Substitutions in a minibinder against a bacterial macro domain protein

The target is a bacterial macro domain protein.

Target sequence: MAFSIVHGDIVTMDTDAIVNAANSQLLAGSGVCGAIFRAAGERAGELQAECLAKAPCPTGQSVLTDSYGLKAKYIIHTVGPVWQGGTQGEKDLLYSCYRTALDLAADAQCKSIAFPLISAGIFGYPKEEALAVARQAVTDFLAQGDMDVRLVLYP

Starting binder sequence: DPEAEEEARLDRAAERYLPDPEDRRLFRRFRRLANSPDPEQYEPGAEPPTLEEALRYWELLERLRR

Computed backbone of the complex, before any changes:
Amino acid sequence: MAFSIVHGDIVTMDTDAIVNAANSQLLAGSGVCGAIFRAAGERAGELQAECLAKAPCPTGQSVLTDSYGLKAKYIIHTVGPVWQGGTQGEKDLLYSCYRTALDLAADAQCKSIAFPLISAGIFGYPKEEALAVARQAVTDFLAQGDMDVRLVLYP
Amino acid sequence: DPEAEEEARLDRAAERYLPDPEDRRLFRRFRRLANSPDPEQYEPGAEPPTLEEALRYWELLERLRR
């Protein structure tokens, strides 16, 4: 199956890459971001150091780092839009999050990637609309590429 | 929303459990940065985060979650 939706904890995924729902300064945050930094354990400082060297990451863009001990080989940090009612280009920015993350994974020779539902937490993107954007972006990518893509939803 | 609930708890915890005003200022600044999408939407003229500040922030964040 090239695309699947599962419920679980993204930090436990054994895909080649996992995606962090990041902020533009690539700082440890809440939710998925906090869980990723906690999972790095004593290497969380090394993760933060690599992140700061690559910050800022503009909204709609992604950067790739080492995983610092997680099961995945890489963490791809993507910065989703803050929801402002849907008239500030949020859909295109969210689409770009998925596409740039998929492109980075492909460039890094990944065969699999796990995504959270980007922007649907504290950034406020309506969940059904965020899901539709994720489906469209992954579908568009898979028309031209090959990747095992999991969307990991909170249990 | 679990993330929104966590943010509210962390804000209250910082006020209650971080007695050093420099730690509270650092923590709150970094929570704003962590919750904002773009440098252009941040406070103009602010210095970029240093690694030392970011590591202190992480230490405070983990303390408040315990």

All structures and changes in binding described here are predicted by calculation, and none is measured.

Trial 1 makes P39I in a binder loop, where Pro39 only grazes the target's Ser24 and Gln25. The calculation is indifferent to the change, and the starting design stays. Ile39 rests more fully against Gln25, but this extra contact appears to be worth little.

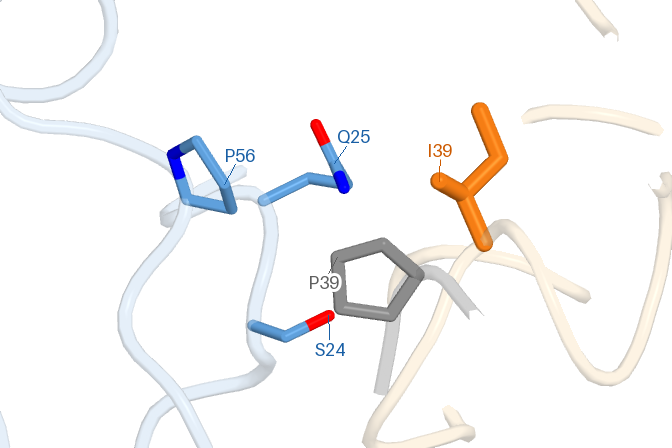
P39I beside target Ser24, Gln25 and Pro56, with the old side chain in gray, the new one in orange and target residues in blue. Here and below, any dashes link polar atoms that lie close in one sampled model; the text goes by what most predictions agree on, which may be fewer bonds.

Trial 2 combines E6T/E7N/L33Q/W58N. In the binder's first helix, Glu6 has no lasting target contact and Glu7 hydrogen-bonds to target Ser30. Leu33, in the second helix, lies against target Gln25 and Leu27, and Trp58, in the third, covers target Ala28, Phe37 and Arg38. The set is disfavored and dropped. The variant cannot be placed reliably on the target. Trading two hydrophobic side chains for polar amides may remove useful buried surface, though no single substitution can be blamed.

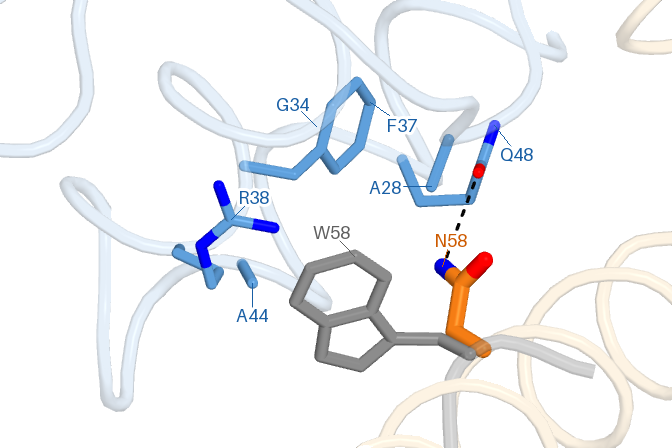
W58N among target Ala28, Gly34, Phe37, Arg38, Ala44 and Gln48.

Trial 3 makes P2E/D11A/A13L/L51I. Pro2, Asp11 and Ala13 sit in the first helix without a steady partner, while Leu51, in the third helix, nestles against Gln48, Ala49 and Leu52 of a target helix. The calculation disfavors the combination, so it is not kept. The new first-helix residues remain out of steady contact, and Ile51 holds only target Leu52. Position 51 is the likeliest cause, although effects on the binder's own helix cannot be excluded.

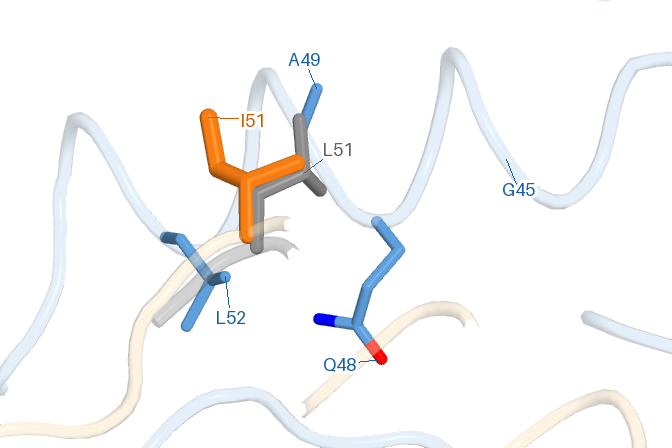
L51I with target Gly45, Gln48, Ala49 and Leu52.

Trial 4 makes L61F in the third helix, where Leu61 just reaches Ala28 and Gly29 in a target loop. This substitution is favored, and the variant becomes the best design so far. Phe61 lies against target Gly29 and Ser30. Glycine leaves its backbone exposed, and a flat aromatic ring probably covers that stretch better than the shorter leucine does.

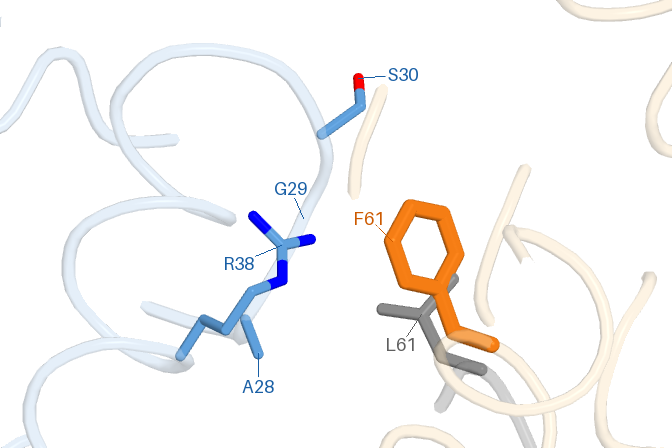
L61F near target Ala28, Gly29, Ser30 and Arg38.

Trial 5 applies L51I alone to the design carrying Phe61. Binder Leu51 touches target Gln48, Ala49 and Leu52. The change is disfavored, and leucine stays. Ile51 keeps Ala49 and Leu52 but lets go of Gln48. Further along the helix, binder Trp58 exchanges target Gly34 for Ala44, Phe61 loses target Ser30, and Glu62 loses its salt bridge to target Arg38. Isoleucine is as hydrophobic as leucine but branches closer to the backbone, so shape is the likely problem, perhaps altering how the whole helix sits.

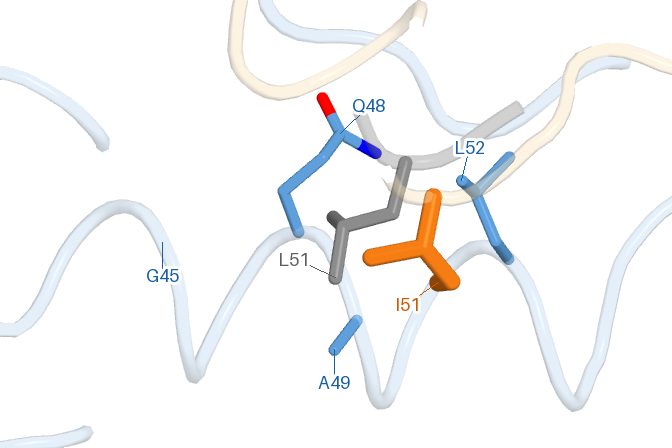
L51I facing target Gly45, Gln48, Ala49 and Leu52.

Trial 6 combines L33Q/A34F/S36Y/Y57L. In the second helix, Leu33 rests on target Leu27, Ala34 brushes target Asn23 and Ala28, and Ser36 brushes target Ser24. Tyr57, in the third helix, lightly meets target Ala28 and Gly29. The calculation strongly disfavors this set, which is discarded. No dependable bound arrangement emerges. Two new aromatic rings may crowd the target loop while Gln33 gives up a hydrophobic contact, but these effects cannot be separated.

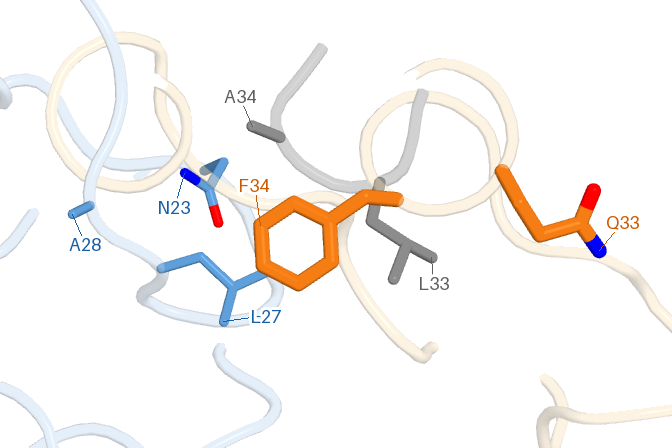
A34F and L33Q near target Asn23, Leu27 and Ala28, with the variant laid onto the earlier design's pose.

Trial 7 makes E62I in the third helix, where Glu62 forms a salt bridge with target Arg38. It is disfavored relative to the best design so far and is set aside. Ile62 hardly reaches Arg38, and binder Phe61 loses its contact with target Ser30. The likely cost is giving up a charge pair without getting close packing in return.

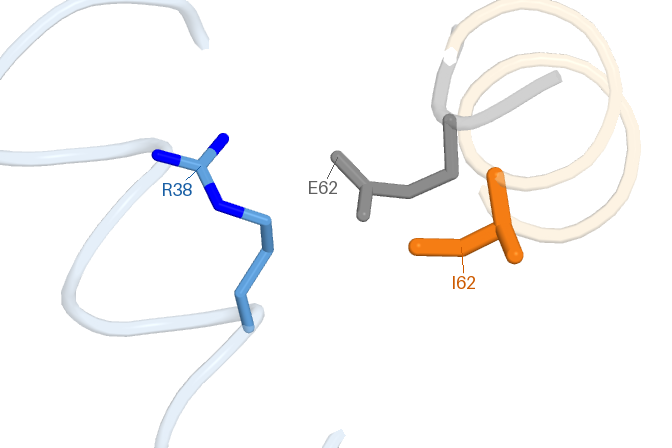
E62I next to target Arg38.

Trial 8 makes L51Y, replacing the binder leucine that sits against target Gln48, Ala49 and Leu52. Tyrosine is disfavored by a wide margin and is not kept. The binder no longer has a well-defined place on the target. A long, rigid ring may not fit against this helix, and its hydroxyl could be costly to bury.

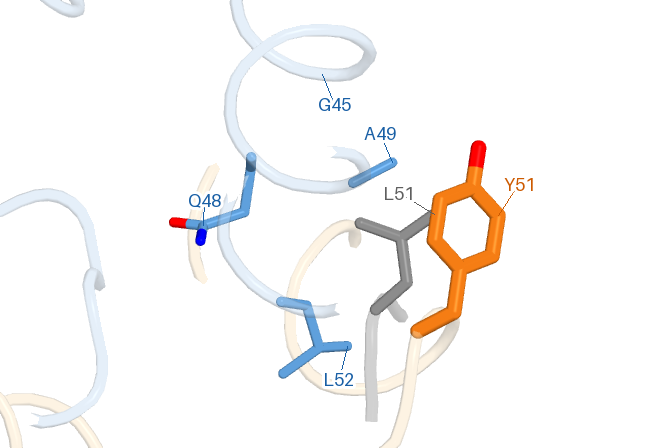
L51Y beside target Gly45, Gln48, Ala49 and Leu52.

Trial 9 makes P39A. In the best design so far, this binder loop proline lies against target Ser24 and Gln25. The calculation has no clear preference, so Pro39 remains. Ala39 only skims those residues, while binder Leu55 picks up target Gln48. Taken with P39I, this suggests that the side chain at position 39 matters little to predicted binding.

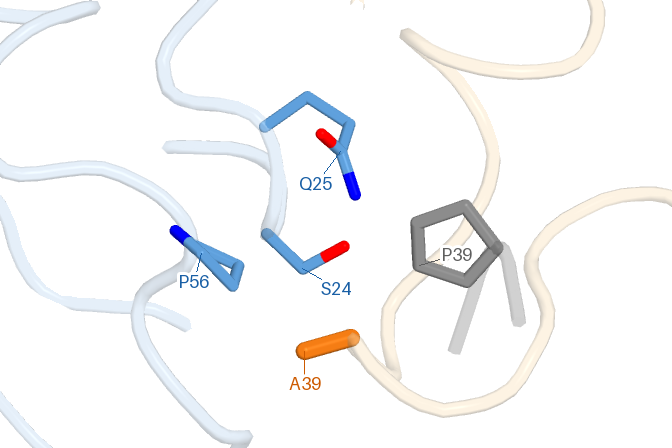
P39A near target Ser24, Gln25 and Pro56, with the old binder laid onto the new pose.

Trial 10 makes L51F, again at the binder's contact with target Gln48, Ala49 and Leu52. The calculation heavily disfavors it, and Leu51 is retained. The modelled complex is too uncertain to give contacts. Phenylalanine lacks the tyrosine hydroxyl yet fares similarly, which points to the bulk and shape of the ring as the difficulty.

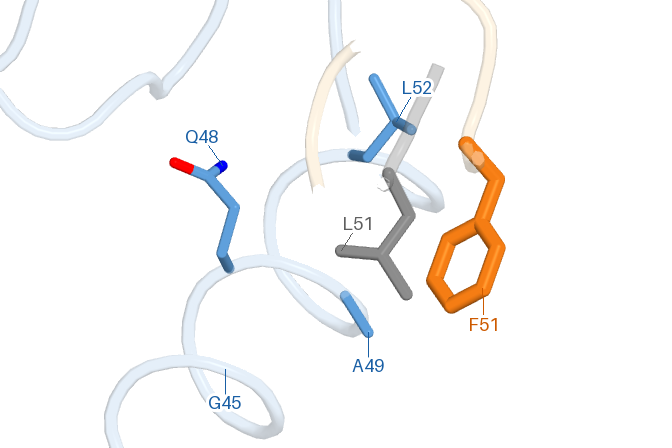
L51F with target Gly45, Gln48, Ala49 and Leu52.

Trial 11 makes R65Q near the end of the third helix, where Arg65 lies against target Arg38 and brings two positive charges close together. The substitution is neither favored nor disfavored, and it is not carried forward. Gln65 makes only slight contact with Arg38, and binder Glu7 regains its hydrogen bond to target Ser30. Relief of repulsion may be offset by lost packing, or water may already screen the charges.

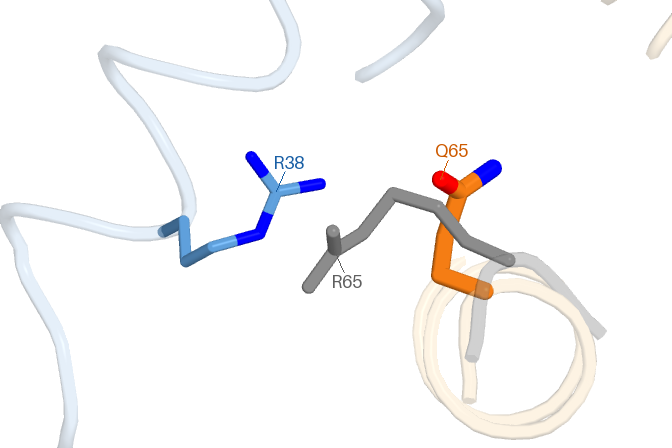
R65Q beside target Arg38.

Trial 12 makes P49Q in the loop before the third helix, where Pro49 touches target Leu27. The result is essentially a tie, and proline stays. Gln49 has no persistent partner. Elsewhere, binder Tyr42 and Pro48 take over from Pro39 against target Gln25, and binder Glu7 hydrogen-bonds to target Ser30. The loop seems able to exchange one modest contact for another.

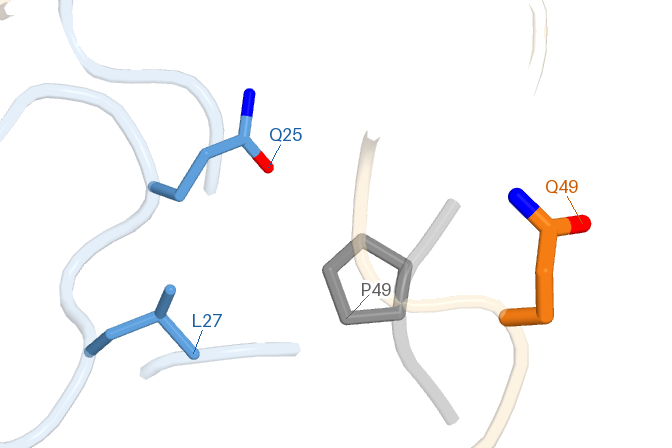
P49Q near target Gln25 and Leu27.

Trial 13 makes L51S, putting a small polar residue where binder Leu51 meets target Gln48, Ala49 and Leu52. Serine is strongly disfavored and is dropped. The calculation finds no convincing placement for this binder. Serine presumably leaves the hydrophobic patch uncovered. With isoleucine and both aromatic residues also disfavored, the site appears to select for size and shape as well as nonpolar character.

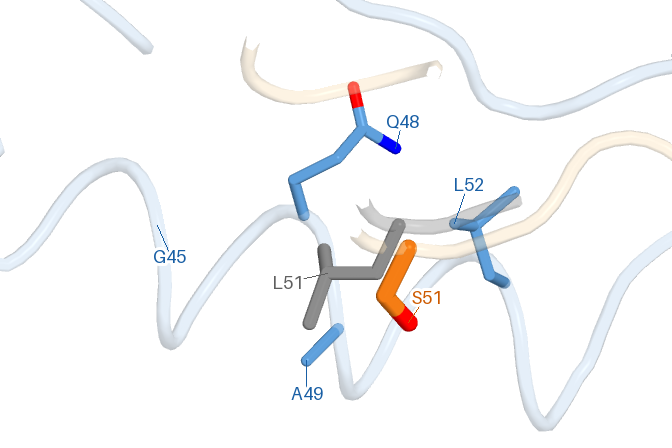
L51S facing target Gly45, Gln48, Ala49 and Leu52.

Trial 14 makes N35V in the second helix, where Asn35 sits at the fringe of target Ile122 and Phe123. The calculation favors valine, which joins Phe61 in the best design so far. Val35 lightly touches target Val82, Ile122 and Phe123, and binder Glu7 gains the hydrogen bond to target Ser30. That bond also appeared in trials 11 and 12 without benefit, so it is an unlikely explanation by itself. A nonpolar side chain plausibly suits these hydrophobic neighbors better than an amide, though such light contacts explain the gain only in part.

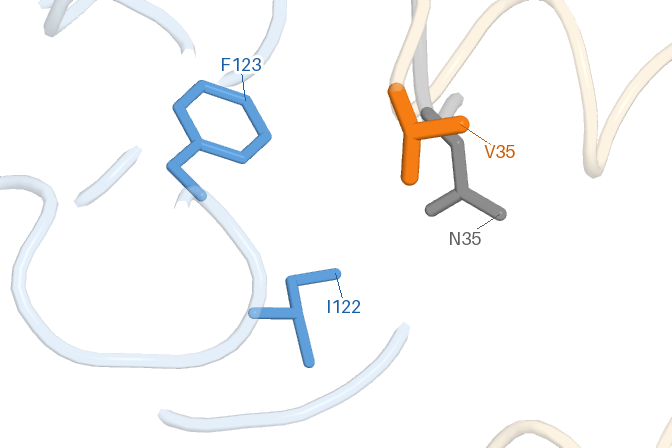
N35V beside target Ile122 and Phe123.

Trial 15 combines A4E/L51I/F61L/R63E. Binder Ala4 and Arg63 have no regular target contact, Leu51 meets target Gln48, Ala49 and Leu52, and Phe61 covers target Gly29 and Ser30. The combination is disfavored and not adopted. Glu4 grazes target Ile122, and Glu63 stays free. Ile51 keeps the leucine's partners this time, but binder Leu55 loses target Gly45. Leu61 holds only Gly29, while binder Arg65 reaches Ser30. The outcome agrees with trials 4 and 5, which separately favored Phe61 and Leu51, though each substitution's share here is unknown.

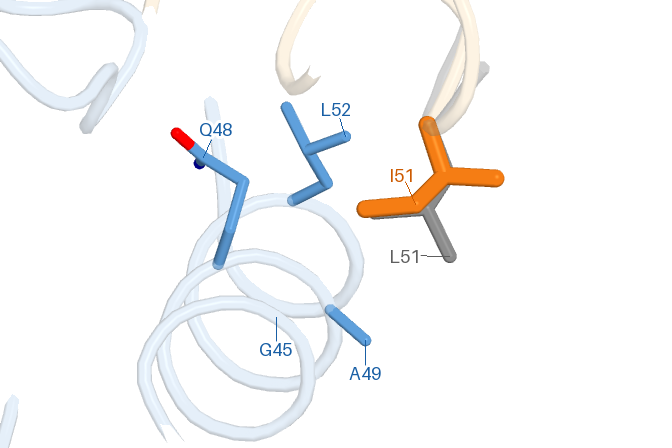
L51I among target Gly45, Gln48, Ala49 and Leu52.

Trial 16 combines F30L/P37G/W58V/E62L. Phe30, in the second helix, rests on target Leu27, and the loop residue Pro37 on target Val82. In the third helix, Trp58 spans target Ala28, Gly34, Phe37 and Arg38, and Glu62 pairs with that arginine. The set is favored by the calculation and becomes the best design so far.

The binder shifts on the target. Leu30 keeps target Leu27, and the Gly37 backbone hydrogen-bonds to target Ser24. Val58 settles against target Phe37, Ala44 and Gln48, and Leu62 lies along target Arg38, which Ile62 scarcely reached. Binder Glu3 gains a hydrogen bond to target Ser30 and contact with Gly31, whose backbone now bonds to binder Glu6. In exchange, binder Glu7 loses its bond to target Ser30, Leu51 loses target Gln48, and Phe61 loses target Gly29. Smaller side chains and a more flexible loop may allow a better overall fit, but the credit belongs to the set as a whole.

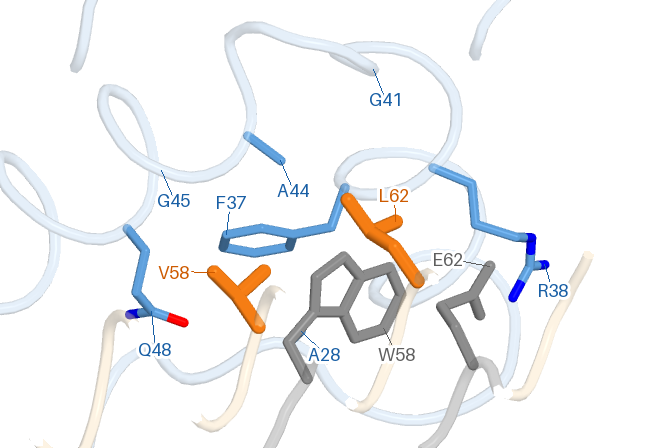
W58V and E62L with target Ala28, Phe37, Arg38, Ala44 and Gln48.

The overall best design is that of trial 16, carrying F30L/N35V/P37G/W58V/L61F/E62L. It is strongly favored over the starting design, and its interface is predicted with confidence.

Final binder sequence: DPEAEEEARLDRAAERYLPDPEDRRLFRRLRRLAVSGDPEQYEPGAEPPTLEEALRYVELFLRLRR

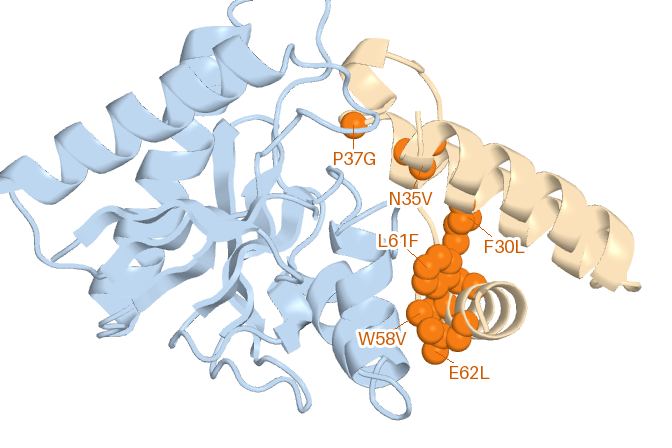
The whole final complex, with the target in pale blue, the binder in pale orange and side chains that differ from the start as orange spheres.

Against this target, the predictions favor a third helix with well-fitted hydrophobic side chains. The clearest preference is for leucine at binder position 51, against target Ala49 and Leu52. Phenylalanine is preferred to leucine at 61, where it ends up against target Ala28 and Gly34. Binder Val58 on target Phe37 and Leu62 on target Arg38 are supported only as a group with Leu30 and Gly37. In the second helix, the favored design has leucines at 30 and 33 over target Leu27, a small Ala34 whose backbone bonds to target Asn23, and a nonpolar Val35 beside target Ile122. Binder Glu3 and Glu6 supply polar contacts, hydrogen-bonding to the target loop at Ser30 and Gly31, with Glu6 also forming a salt bridge to target Arg38.

The predictions argue against isoleucine at binder position 51, and more strongly against an aromatic ring or serine there. They also discourage removing the salt bridge at 62 without a replacement contact. Polar residues at 33 and 58 and bulky ones at 34 and 36 are suspect, though they were tried only in combinations. The substitutions tried at 39, 49 and 65 leave predicted binding about the same, so these positions appear tolerant but offer little to gain.